The target is AP-1 complex subunit gamma-1 isoform X1, from Zeugodacus cucurbitae.

Target sequence: MDRNPQGPILTVLNKNDLLVQLVPVRRNDHLQIFMTTTNNSPTTLEEYICQAAVPRAFSLQMLSPSAMVLPPGGVITQELRVVSTSNAILRMRLRILYTVDGQLVVEQTEVTGFPDAALE

Starting antibody Fv, with heavy chain (HC) and light chain (LC) each numbered sequentially: VH: EVQLVESGGGLVQPKGSLKLSCATSGFTFSDYTMHWVRQAPGKDLEWVARIQPKLLNYATYYAASVKDRITISRDDSQSMLYLEMNSLRSEDTAMYYCVRILSPEIPQALGFWGQGTTLTVSS VL: EIQMTQTTSSLSASLGDRVTISCRASQDVLDVVNWYQQQPDGAVKLLIYYASTLHSGVPSRFSGSGSGTDYSLTITNLEQEDIATYFCQQVLSVEWTFGGGTKLEIK

All structures and binding effects described here are computed predictions, not measurements.

## Trial 1: LC 32 and 93

With LC V32->L and LC S93->I in place, predicted binding is far weaker than for the starting design. LC V32 in CDR-L1 packs against target L104, while LC S93 in CDR-L3 only grazes target Q103. The variant has no reliable modelled pose. Both swaps add bulk and may crowd this target strand, but their effects cannot be separated. Neither is kept.

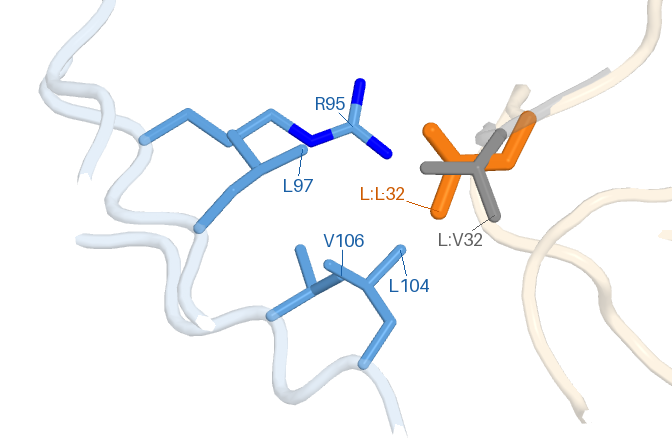
LC V32->L near target R95, L97, L104 and V106, with the old side chain gray, the new one orange and target residues blue. Here and below, any dashes link polar atoms that lie close in one sampled model; the discussion ignores those that don't recur across predictions.

## Trial 2: HC 56

With HC L56->F, the binder is predicted to grip the target better. The leucine, in CDR-H2, lies against target E46 and E47. Phenylalanine keeps those contacts and also reaches target V69, so the larger ring plausibly buries more nonpolar surface across these loops. This becomes the best design so far.

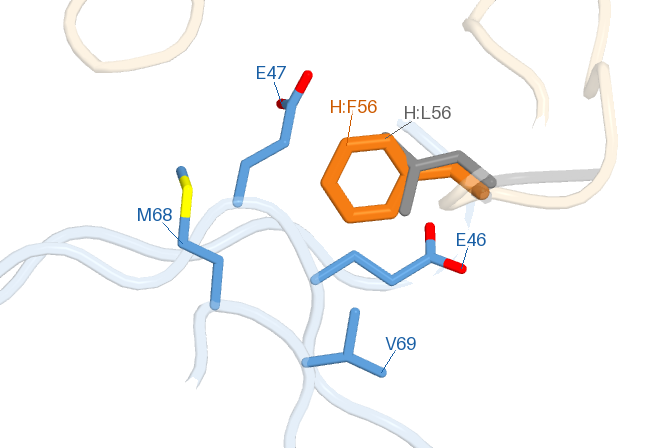
HC L56->F with target E46, E47, M68 and V69.

## Trial 3: LC 91 and 92

What LC V91->W and LC L92->S do together is sharply reduce predicted binding. LC V91 makes only marginal contact with target L104. LC L92 packs against it, shares a backbone-to-backbone hydrogen bond with it, and makes a backbone hydrogen bond to target Q103.

The variant cannot be placed with confidence. Tryptophan may be too large, or serine may give up useful packing. Both swaps are dropped.

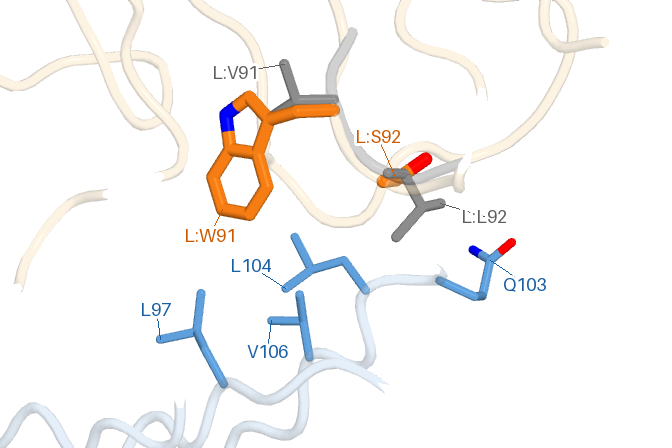
LC L92->S and LC V91->W laid onto the earlier design's pose, with target L97, Q103, L104 and V106.

## Trial 4: HC 56

With HC F56->V in place, modelled binding is weaker than for the best design so far. Valine still meets target E46 and V69 but loses E47, which suggests that the shorter side chain covers this patch less well. HC F56 stays.

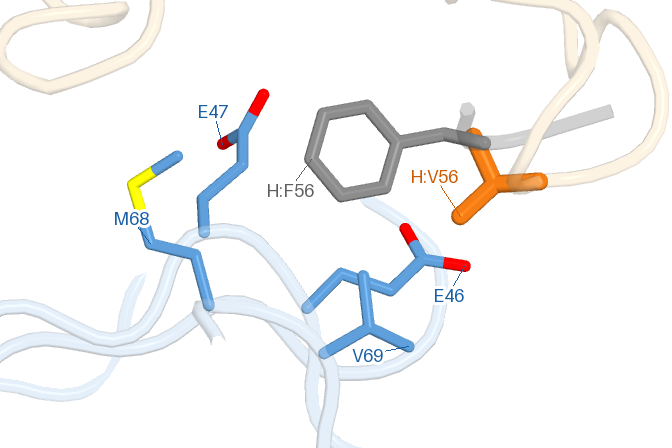
HC F56->V with target E46, E47, M68 and V69.

## Trial 5: LC 93

With LC S93->G, the binder is expected to grip the target far worse. The serine only brushes target G102 and Q103, yet the variant has no dependable pose. Such light contacts do not explain so large a loss. The swap is not taken forward here.

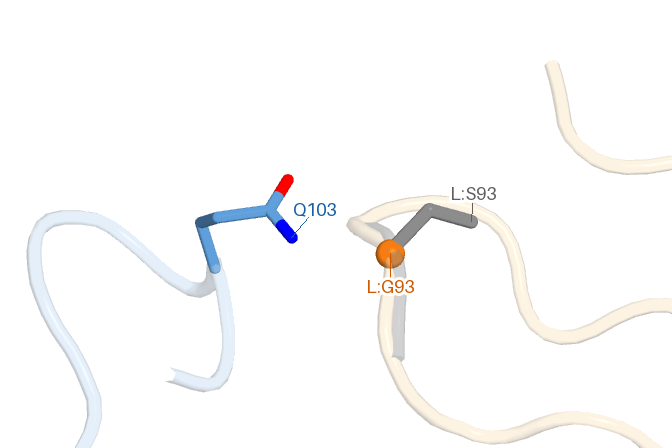
LC S93->G laid onto the earlier design's pose, with target Q103.

## Trial 6: HC 55 and LC 92

Together, HC L55->F and LC L92->Q greatly reduce computed binding. HC L55 in CDR-H2 rests on target V69, and LC L92 lies along target Q103 and L104. The new complex is too uncertain to read contacts from. The ring could fit poorly at V69, or polar glutamine could be a poor partner for L104. Neither swap is kept.

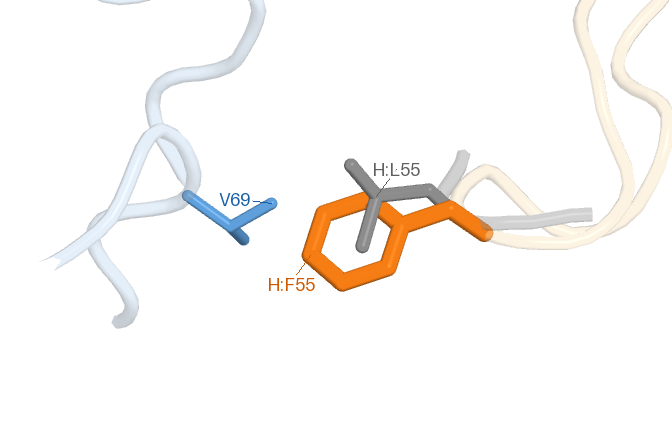
HC L55->F laid onto the earlier design's pose, with target V69.

## Trial 7: LC 92 and 94

With LC L92->Y and LC V94->S in place, predicted binding is much weaker than for the best design so far. LC V94 packs against target G102 and Q103, next to the contacts of LC L92. Again no trustworthy pose emerges. Replacing both aliphatic side chains with hydroxyl-bearing ones may unsettle how CDR-L3 sits, though neither can be singled out. Both are dropped.

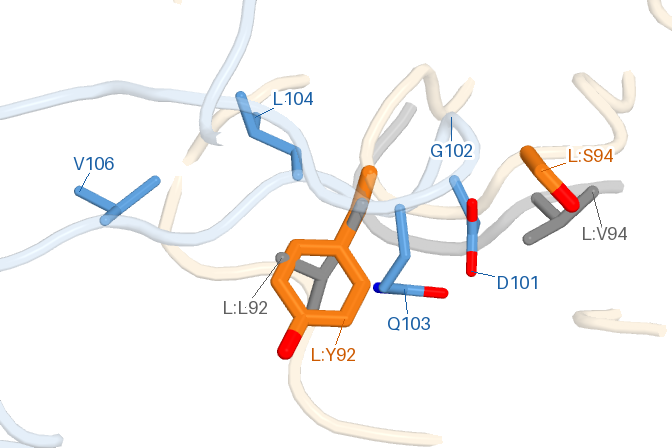
LC L92->Y and LC V94->S with target D101, G102, Q103, L104 and V106.

## Trial 8: HC 33 and LC 93

With HC T33->K and LC S93->G, the binder is predicted to grip the target better. In CDR-H1, threonine hardly reaches target E47, whereas the longer, positively charged lysine forms a salt bridge with it. LC G93 skims target G102 and Q103 as serine does. Elsewhere, HC F56 gains contact with target M68, and LC Y50 loses contact with target L97.

Trial 5 makes the same glycine swap on the same parent and fares far worse, so the comparison points to the lysine, probably through its salt bridge. Both swaps carry forward in the new best design so far.

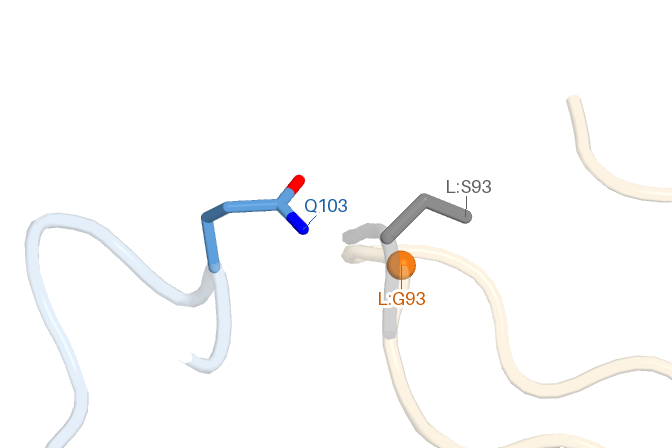
LC S93->G with target Q103.

## Trial 9: LC 92

What LC L92->F does is leave predicted binding about as it was. Phenylalanine retains the backbone pairing and packing with target L104 and adds contact with V106, but the hydrogen bond to Q103 disappears. The gain and loss may cancel. A ring can evidently fit here, at least in this background. LC L92 stays.

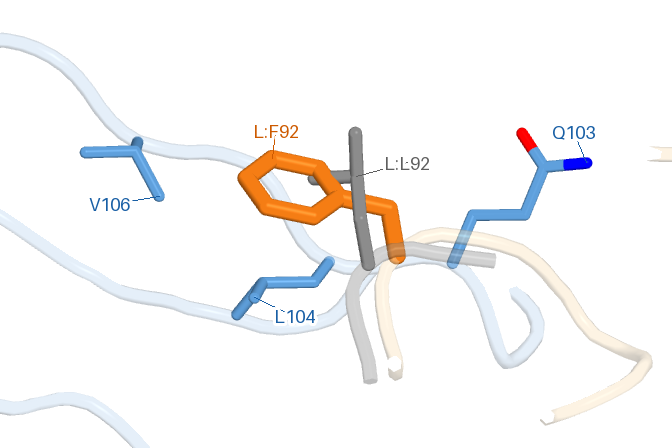
LC L92->F with target Q103, L104 and V106.

## Trial 10: HC 104

With HC P104->V in place, modelled binding is about the same as for the best design so far. Proline and valine both make only glancing contact with target M68, so this CDR-H3 side chain seems to contribute little directly. The proline is retained.

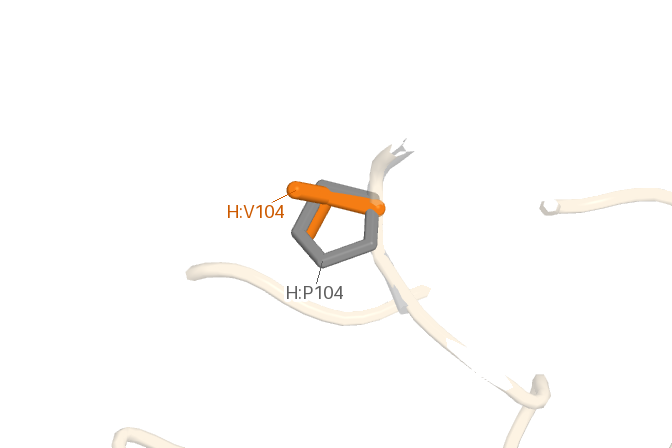
HC P104->V, with no target residue close enough to be drawn.

## Trial 11: HC 105

With HC E105->Y, the binder is expected to grip the target about equally well. The glutamate, in CDR-H3, sits at the fringe of target I49 and M68. Tyrosine settles against M68, a reasonable partner for an aromatic ring, but LC V94 loses its packing on target G102, perhaps offsetting the gain. The swap is not kept.

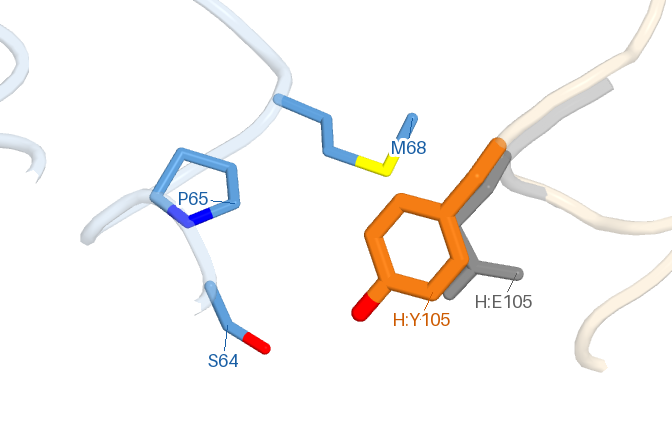
HC E105->Y with target S64, P65 and M68.

## Trial 12: HC 56 and 108

What HC F56->V and HC Q108->H do together is boost predicted binding. Valine keeps target E46 and V69 while giving up E47 and M68. In CDR-H3, histidine packs against target L104 as glutamine does, and HC Q52 gains a hydrogen bond to target E46.

Valine alone does worse in trial 4, but that design lacks HC K33 and LC G93, so histidine cannot simply take the credit. Its flat ring may suit L104, or the smaller valine may let HC Q52 approach E46. Both swaps enter the best design so far.

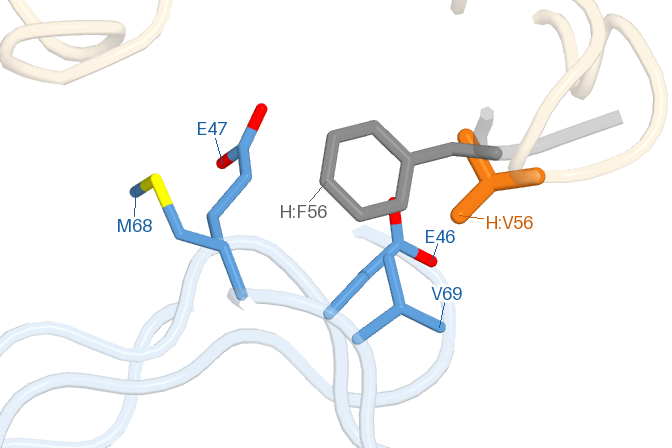
HC F56->V with target E46, E47, M68 and V69.

## Trial 13: HC 107

With HC P107->R in place, computed binding is far weaker than for the best design so far. This CDR-H3 proline packs against target E47 and I49. Arginine keeps E47, reaches M68 and hydrogen bonds to the backbone of target E47 and Y48, but leaves I49.

HC L55 also gains target M68. However, HC Q52 loses its bond to E46, HC V56 comes off V69, and LC L30 loses its backbone bond to R95. The long side chain appears to shift the wider interface, costing more than it adds. HC P107 stays.

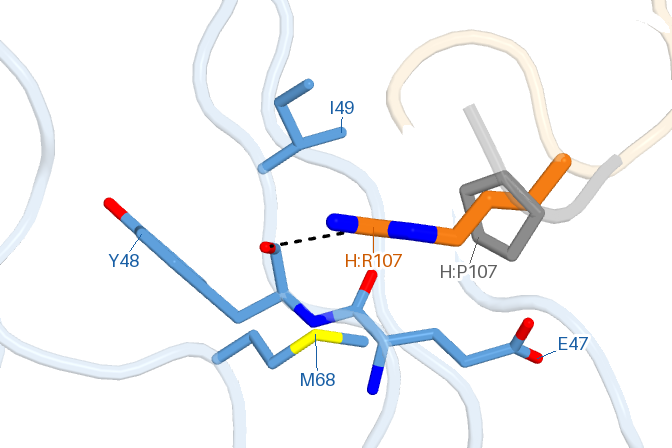
HC P107->R with target E47, Y48, I49 and M68.

## Trial 14: LC 30

With LC L30->S, the binder's predicted grip is about the same. Either residue in this CDR-L1 position contacts target V106 and makes a backbone hydrogen bond to target R95, which may be why side-chain size matters little. HC H108 gains a hydrogen bond to target E47 without a net benefit. The leucine remains.

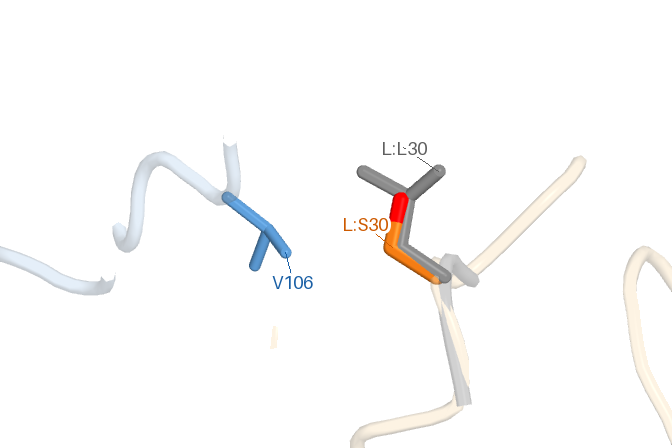
LC L30->S with target V106.

## Trial 15: HC 107

What HC P107->S does is reduce predicted binding. Serine holds on to target E47 but loses I49, although HC E105 now packs there. Both a long and a short replacement thus lose I49 and do worse, suggesting that proline's nonpolar ring, or its restraint on the loop, matters. The swap is dropped.

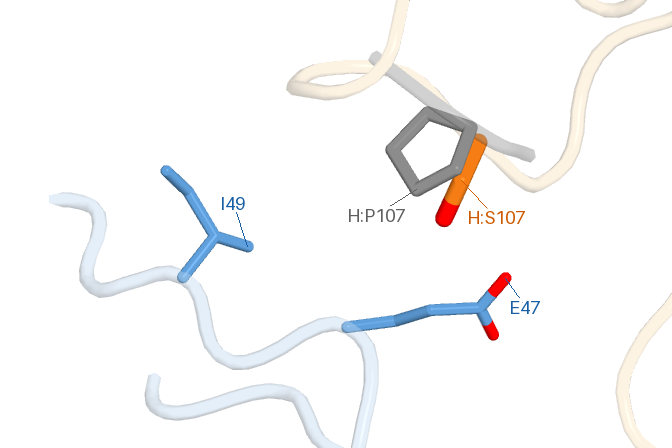
HC P107->S with target E47 and I49.

## The final design

The best design overall comes from trial 12. Relative to the start it carries HC T33->K, HC L56->V, HC Q108->H and LC S93->G. It is predicted to bind far better, with a confidently modelled interface.

Final sequence: VH: EVQLVESGGGLVQPKGSLKLSCATSGFTFSDYKMHWVRQAPGKDLEWVARIQPKLVNYATYYAASVKDRITISRDDSQSMLYLEMNSLRSEDTAMYYCVRILSPEIPHALGFWGQGTTLTVSS VL: EIQMTQTTSSLSASLGDRVTISCRASQDVLDVVNWYQQQPDGAVKLLIYYASTLHSGVPSRFSGSGSGTDYSLTITNLEQEDIATYFCQQVLGVEWTFGGGTKLEIK

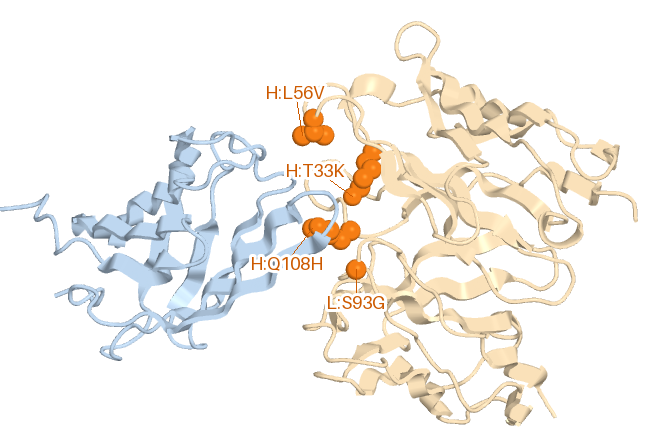
The whole final complex, with the target pale blue, the binder pale orange and side chains that differ from the start as orange spheres.

## What this target wants

At target E46 and E47, the predictions favor a positive charge and hydrogen-bonding partners: HC K33 forms a salt bridge with E47, and HC Q52 bonds to both glutamates. Beside them, they favor proline at HC 107 against E47 and I49, with nonpolar HC L55 and V56 covering V69. The best size at HC 56 seems to depend on context: phenylalanine beats leucine and valine early on, while valine succeeds alongside HC K33 and H108.

Along target D101 to V106, the favored design relies on backbone hydrogen bonds and close packing. HC R50 and framework HC Y61 bond to the G102 backbone, LC V94 rests on Q103, and LC L92 pairs with the L104 backbone. LC V32, LC L92 and HC H108 surround the L104 side chain, with leucine or phenylalanine serving at LC 92. LC 30 bonds to R95 through its backbone and, like HC 104 and 105, tolerates the replacement tried.

The predictions argue against arginine or serine at HC 107, and for caution across LC 91 to 94. Most variants touching that stretch lose a reliable pose, though paired swaps obscure the cause, and glycine at LC 93 fares well only with HC K33 present. Added contacts are not enough for a predicted gain when existing ones are lost elsewhere.